Scientist: The target is a bacterial protein containing a DUF4145 domain, and the binder is a nanobody.

Target sequence: MPRALVANTRGYIEKVVDQVNGCYEKGWFDGCAVMMRRLLETLIIECFEKHGIANKIKDTRNGDFLYLSELIGHTLKERAWNLGRNSKRALPILKAVGDQSAHSRRYNAHREDIDKLLPDFRTACQELLYIAGLK

Starting nanobody: QVQLQESGGGLVQAGGSLRLSCAASGITLSTYDMAWYRQTPGKQRERIAIISNFRVKLYVDSVKGRFTISRDDAKNTMYLQMNSLIPEDTAVYYCNLFRESTTKSKDFWGRGTQVTVSS

Backbone model:
Amino acid sequence: MPRALVANTRGYIEKVVDQVNGCYEKGWFDGCAVMMRRLLETLIIECFEKHGIANKIKDTRNGDFLYLSELIGHTLKERAWNLGRNSKRALPILKAVGDQSAHSRRYNAHREDIDKLLPDFRTACQELLYIAGLK
Amino acid sequence: QVQLQESGGGLVQAGGSLRLSCAASGITLSTYDMAWYRQTPGKQRERIAIISNFRVKLYVDSVKGRFTISRDDAKNTMYLQMNSLIPEDTAVYYCNLFRESTTKSKDFWGRGTQVTVSS
Repeated sequence: MPRALVANTRGYIEKVVDQVNGCYEKGWFDGCAVMMRRLLETLIIECFEKHGIANKIKDTRNGDFLYLSELIGHTLKERAWNLGRNSKRALPILKAVGDQSAHSRRYNAHREDIDKLLPDFRTACQELLYIAGLK
Repeated sequence: QVQLQESGGGLVQAGGSLRLSCAASGITLSTYDMAWYRQTPGKQRERIAIISNFRVKLYVDSVKGRFTISRDDAKNTMYLQMNSLIPEDTAVYYCNLFRESTTKSKDFWGRGTQVTVSS
């Protein structure tokens, strides 16, 4: 993930990207997948906040953000923006790989698992950063 | 009250097949991700397959190509088709519904069904 893509966005976004890149460089591909999932969650929330529609992704009873599967559902159906076809397909996949990497003792993400995801991950992040007004 | 009930376990010879079912009640599956876990005595439960609410399927290497997870939200049921069974697949199999975010998680578990693969 090019660092320049997230430069001058938010300190916490930059830190998450540093963790994605650090895990990848060290060969920690389960950690990489988990941090990629966290980045997507963060960027989705930024999109809804920028557009003044964060209430659509909050639990009406307590104001907490919804679960990531619901955030992705709202992101894909939201009419305030357009995501490319590859980004729409990639969001559920990136979540699922991150979920499996976080919770399975015997699941070991391989370099190849991450490498196939990287082009679409990069593109999805670029689109979400643009929608969020951060680039 | 959410309840998950597994069925379809039992004794099978190596090379055989079983289909596990997990019926849910008290909940609508459409926003949940679903998983199968298994546990052998003395070991921790292992998540072996997931199917997301967007129908993305992932498997651990030890079952990839042999097991297939599926879901039928209209019947409130999840399935695990297990082919080419080997004695190492002997375990208690649990179904799991889950949702999570960076800050919170929610999950429900079935009571488990025994699968025994004889050589």

Where is the site?

Colleague: It spans several helices and nearby loops, mixing nonpolar and charged residues. All structures and outcomes here are computed predictions, not measurements. Numbering runs sequentially along each chain, without an antibody scheme. Each variant is compared with the parent sequence, the best design so far.

Scientist: Take F54M/E100M/K106V. In CDR2, Phe54 rests on target Ile72, Gly73 and Pro92. In CDR3, Glu100 forms a salt bridge with target Arg37 and a hydrogen bond with target His103, while Lys106 lies against target Tyr67.

Colleague: This variant is predicted to bind far worse. All three replacements still touch the target, but Met100 loses both polar side-chain links, and the framework loses a salt bridge to target Arg106. Nonpolar contact probably cannot replace those pairings, though no edit is isolated.

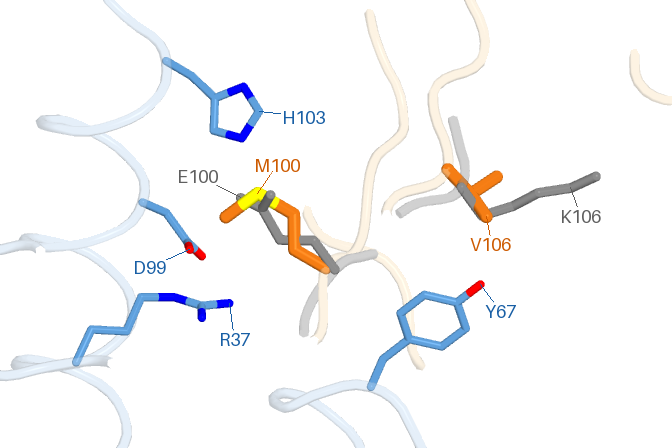
E100M and K106V near target Arg37, Tyr67, Asp99 and His103, with old side chains gray, new ones orange and target residues blue. Only one of the repeated predictions is pictured each time, with dashes for its possible hydrogen bonds; the text counts only contacts that most of the models share.

Scientist: What about Y59M/S101K? Tyr59 in CDR2 only grazes target Gln100 and Tyr107, and Ser101 in CDR3 brushes target Glu41 and Leu66 through Leu68.

Colleague: By the model, it is much less likely to bind, and no reliable placement emerges. Such light original contacts don't explain the drop.

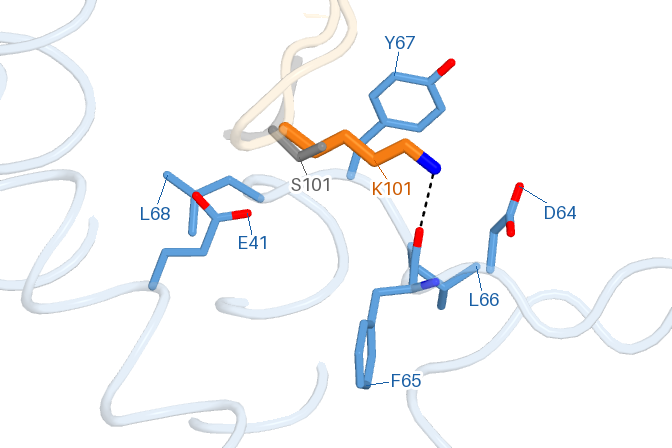
S101K beside target Glu41 and Asp64 through Leu68.

Scientist: And L58V/T102E? Leu58 in CDR2 sits against target Ala96, Val97 and Gln100, and Thr102 in CDR3 hydrogen-bonds to target Glu41.

Colleague: It is predicted to bind better, and becomes the parent sequence. Val58 keeps those neighbors and adds target Tyr107. Glu102 retains a backbone hydrogen bond to target Glu41 and gains a salt bridge with target Arg38. That attraction may outweigh repulsion between the two glutamates, although either edit could be responsible.

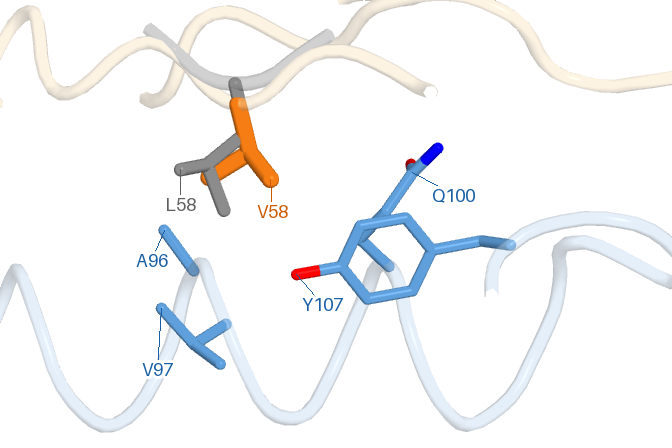
L58V among target Ala96, Val97, Gln100 and Tyr107.

Scientist: How does F54I/F98T/E100V fare? Phe54 covers the patch around target Ile72, Phe98 in CDR3 leans on target Asp99, and Glu100 pairs with target Arg37.

Colleague: Predicted binding is far worse, and the complex is too uncertain to read contacts from. Valine cannot form a salt bridge, and two rings give way to smaller, branched side chains, so both charge pairing and packing may suffer.

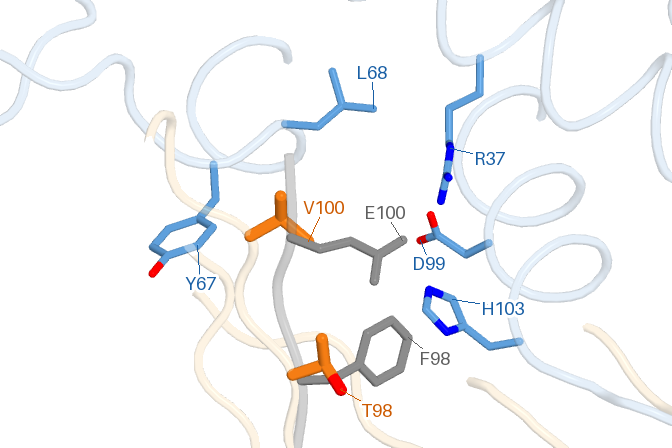
E100V and F98T overlaid on the parent's pose, near target Arg37, Asp99 and His103.

Scientist: Consider D33E/S101E. Asp33 in CDR1 forms a salt bridge with target Lys95, close to target Asp99. Ser101 lightly touches target Glu41 and the stretch around target Tyr67.

Colleague: The model makes it much less likely to bind and cannot place it convincingly. Glu33 keeps the charge but reaches farther, perhaps spoiling the geometry, while Glu101 might be repelled by target Glu41.

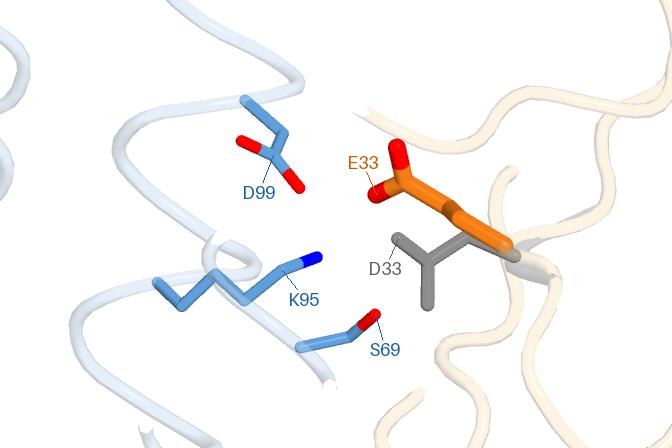
D33E overlaid on the parent's pose, near target Ser69, Lys95 and Asp99.

Scientist: What happens with I50T/F54Q/S105L? Ile50 in CDR2 contacts target Ala96 and Gln100, Phe54 meets target Ile72, Gly73 and Pro92, and Ser105 in CDR3 skims target Tyr67.

Colleague: It is expected to bind far worse, with no dependable bound structure. Two hydrophobic CDR2 residues become polar, which plausibly suits that largely nonpolar surface poorly. The share due to Leu105 is unknown.

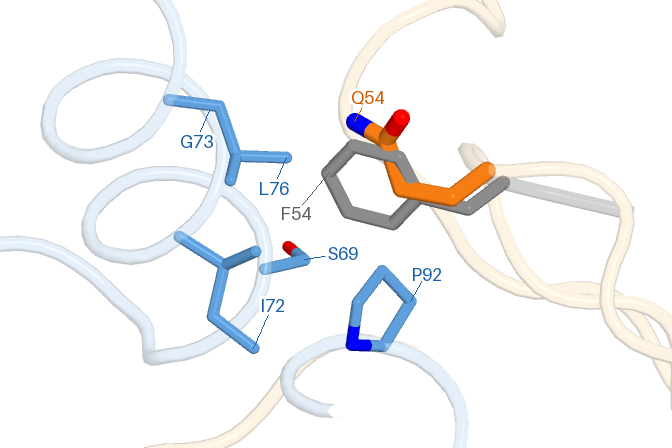
F54Q facing target Ile72, Gly73, Leu76 and Pro92.

Scientist: And M34L/F98Y/T103F? Phe98 touches target Asp99, while Met34 in CDR1 and Thr103 in CDR3 make no consistent contact.

Colleague: This variant is more likely to bind, by the model, so all three edits carry forward. Tyr98 stays against target Asp99 and adds a hydrogen bond to it, as a hydroxyl beside a carboxylate can. Phe103 grazes target Glu41, Ile45 and Phe65, Leu34 stays out of contact, and binder Thr31 loses its backbone hydrogen bond to target Ser69. The tyrosine's bond is a plausible contributor, but the edits cannot be separated.

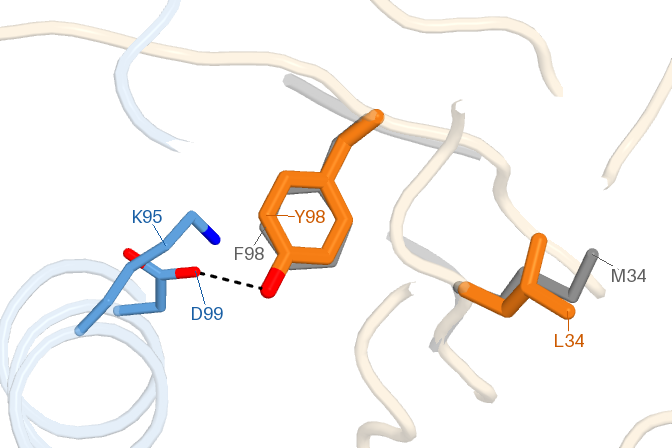
F98Y and M34L, shown with target Lys95 and Asp99.

Scientist: What of K106E/D107E in CDR3? Lys106 now only brushes target Tyr67, and Asp107 has no regular partner on the target.

Colleague: It is predicted to bind far worse, and its position is unresolved. Direct contacts offer little explanation. Reversing a charge might disturb the loop or its electrostatics.

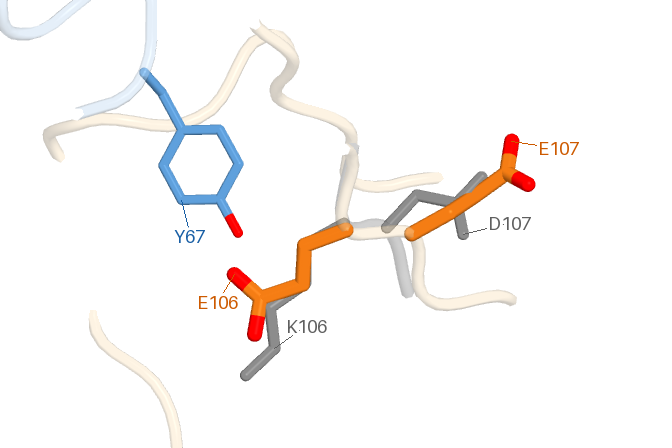
K106E and D107E, shown with target Tyr67.

Scientist: Take N53D/R99G/E100D. Asn53 in CDR2 skims target Ser69, and Arg99 in CDR3 rests on target Tyr67. Glu100 reaches target Arg37 and His103, and its backbone bonds to that of target Leu68.

Colleague: Binding is much less likely in the model, which settles on no clear arrangement. Aspartate may be too short for the glutamate's partners, while glycine removes a side chain and could loosen the loop. The new charge on Asp53 may also matter.

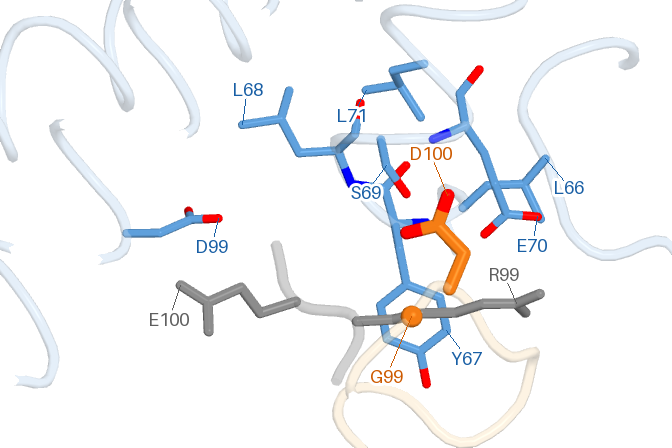
E100D and R99G overlaid on the parent's pose, near target Leu66 through Leu71 and Asp99.

Scientist: How about I50F/K104M? Ile50 lies on target Ala96 and Gln100. Lys104 in CDR3 contacts target Tyr67 and hydrogen-bonds to the backbone of target Phe65.

Colleague: It is computed to bind far worse, without a trustworthy placement. Phenylalanine may crowd the target helix, and methionine lacks the amino group that lets lysine donate a hydrogen bond. Either could account for it.

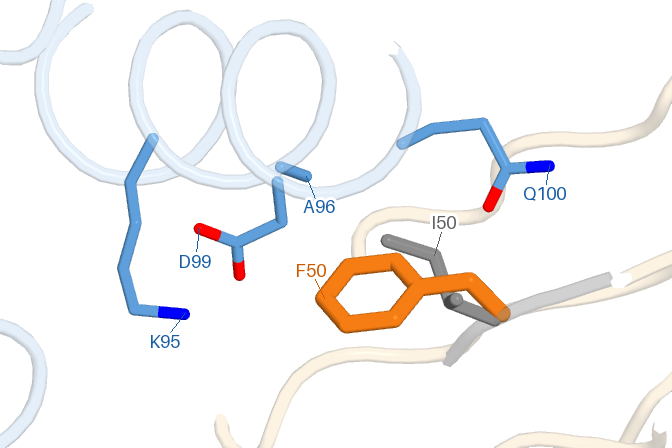
I50F overlaid on the parent's pose, beside target Lys95, Ala96, Asp99 and Gln100.

Scientist: And V58L/E102T/F103P? Val58 touches target Ala96, Val97, Gln100 and Tyr107, Glu102 pairs with target Arg38, and Phe103 brushes the area around target Ile45.

Colleague: It is much less likely to bind, by the model, and no credible complex forms. Two edits reverse an earlier gain, removing the charge that pairs with target Arg38. Proline restricts the backbone and may also distort CDR3.

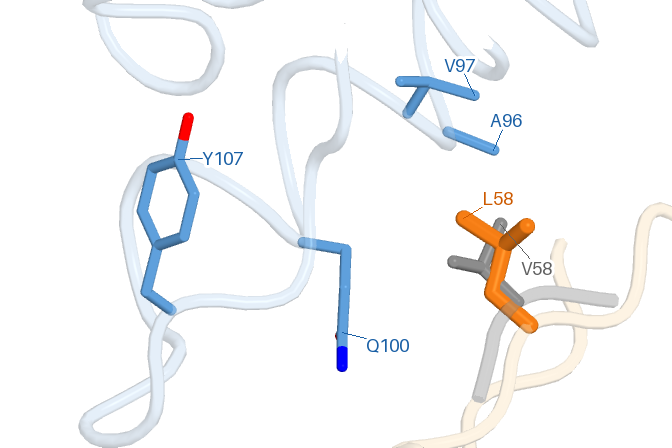
V58L among target Ala96, Val97, Gln100 and Tyr107.

Scientist: What does D33Q/R99Q do? Asp33 pairs with target Lys95, and Arg99 lies against target Tyr67.

Colleague: Predicted binding is far worse, with the new contacts undetermined. Neutral glutamine cannot keep the salt bridge to target Lys95, and replacing Arg99 removes a positive charge near target Glu70. Weaker charge matching is a reasonable guess.

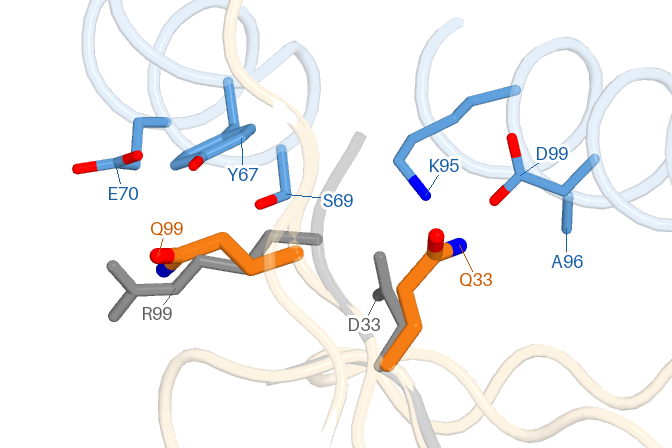
D33Q and R99Q overlaid on the parent's pose, near target Tyr67, Glu70, Lys95 and Asp99.

Scientist: Consider D33S/K106G. Asp33 has that same salt bridge, and Lys106 has its glancing contact with target Tyr67.

Colleague: It is predicted to bind far worse. Ser33 only grazes target Lys95 and Asp99, and Gly106 still skims target Tyr67. Binder Thr31 regains its backbone bond to target Ser69, evidently without compensating. Glutamate, glutamine and serine in place of Asp33 all accompany large drops, suggesting that both charge and length matter, though each comes with another edit.

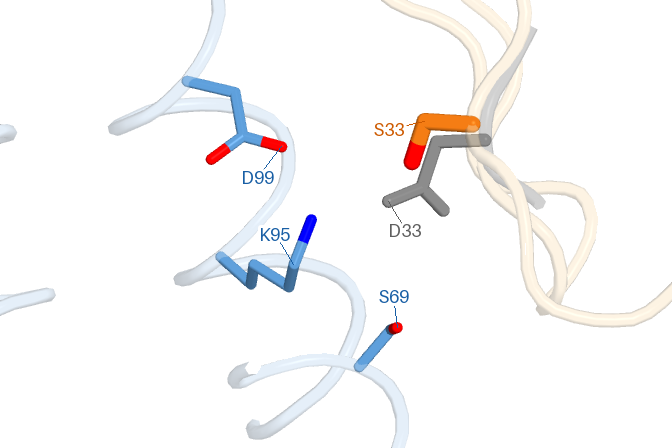
D33S beside target Ser69, Lys95 and Asp99.

Scientist: What about T31I/R55N? Thr31 in CDR1 just reaches target Ser69, and Arg55 in CDR2 makes no lasting contact.

Colleague: It is predicted to bind better, and becomes the parent sequence. Neither new residue consistently touches the target. Elsewhere, Arg99 settles against target Glu70 and Phe103 against target Ile45, while Val58 loses its packing with target Tyr107 and Glu100 its packing with target His103. The effect may be indirect, and the contacts don't establish a cause.

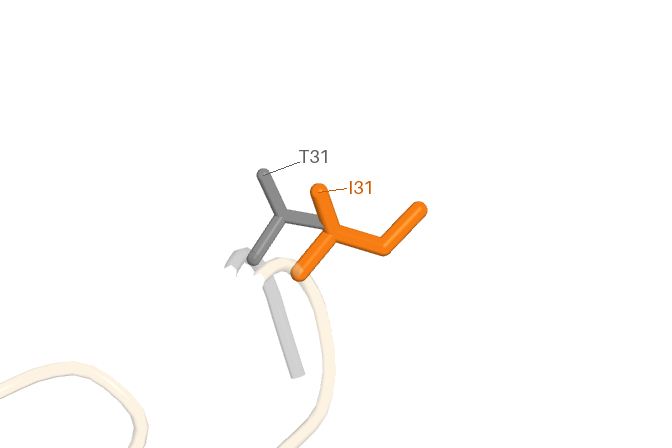
T31I, with no target residue close enough to be drawn.

Scientist: And V56F/E100R/F103P? Val56 in CDR2 nestles against target Pro92, Ile93 and Ala96, Glu100 pairs with target Arg37, and Phe103 rests on target Ile45 and Phe65.

Colleague: The model finds binding much less likely and gives no reliable orientation. Arg100 would bring a positive charge toward target Arg37, Phe56 may be too bulky, and Pro103 gives up the aromatic contact. Any of these could contribute.

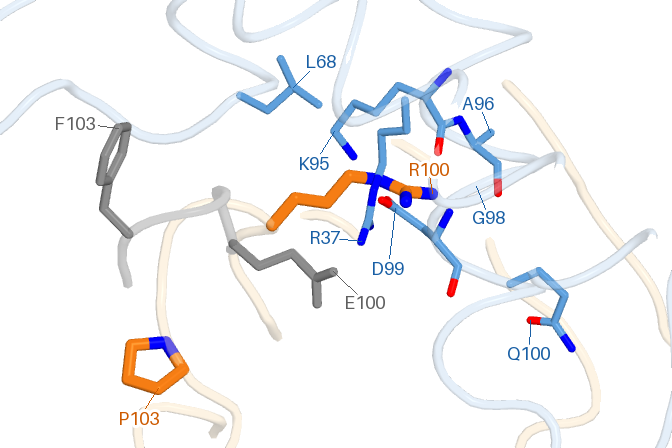
E100R and F103P overlaid on the parent's pose, with target Arg37, Leu68, Lys95 and Asp99.

Scientist: How does Y98D/K104G fare? Tyr98 hydrogen-bonds to target Asp99, while Lys104 bonds to the backbone of target Phe65 and lies along target Tyr67.

Colleague: It is expected to bind far worse, and its placement is uncertain. Asp98 would set one carboxylate near another, and glycine has no side chain to make the lysine's contacts, so CDR3 probably loses its hold in two places.

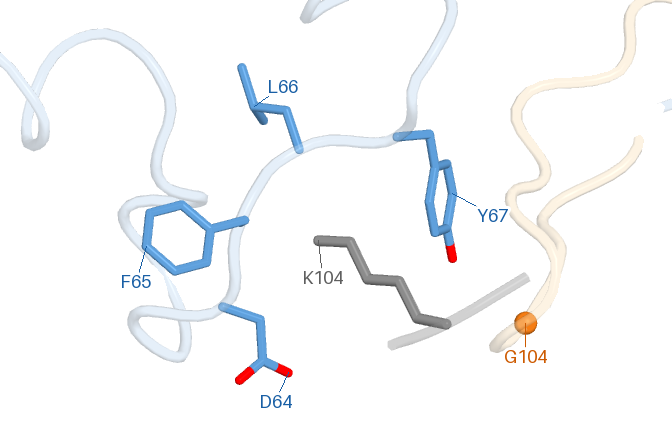
K104G beside target Asp64, Phe65, Leu66 and Tyr67.

Scientist: Which design is best overall?

Colleague: The one carrying T31I/M34L/R55N/L58V/F98Y/T102E/T103F. It is predicted to bind far better than the start, with a confidently modelled interface.

Final sequence: QVQLQESGGGLVQAGGSLRLSCAASGITLSIYDLAWYRQTPGKQRERIAIISNFNVKVYVDSVKGRFTISRDDAKNTMYLQMNSLIPEDTAVYYCNLYRESEFKSKDFWGRGTQVTVSS

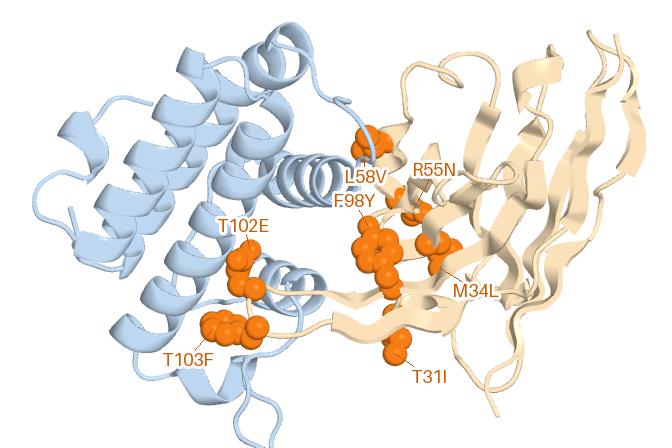
The final complex, with the target pale blue, the binder pale orange and side chains that differ from the start as orange spheres.

Scientist: So what does this target want from a binder?

Colleague: The predictions favor a hydrophobic CDR2 face, with Ile50, Phe54, Val56 and Val58 covering the helical surface around target Ile72, Pro92 and Ala96. They also favor matched charges: Asp33 with target Lys95, Arg99 with target Glu70, Glu100 with target Arg37, and Glu102 with target Arg38.

The favored CDR3 adds a hydrogen-bonding ring, Tyr98, at target Asp99, a nonpolar ring, Phe103, at target Ile45 and Phe65, and a long donor, Lys104, for the backbone of target Phe65. Framework Glu46, Arg47 and Asp61 contact target Arg106, Gln100 and His110 respectively, though no variant tests them.

Since edits always come in groups, each preference is an inference. On that basis, the predictions favor avoiding polar or bulkier replacements on the CDR2 face, glycine or proline substitutions in CDR3, and any change to the charge or reach of binder Asp33 and Glu100.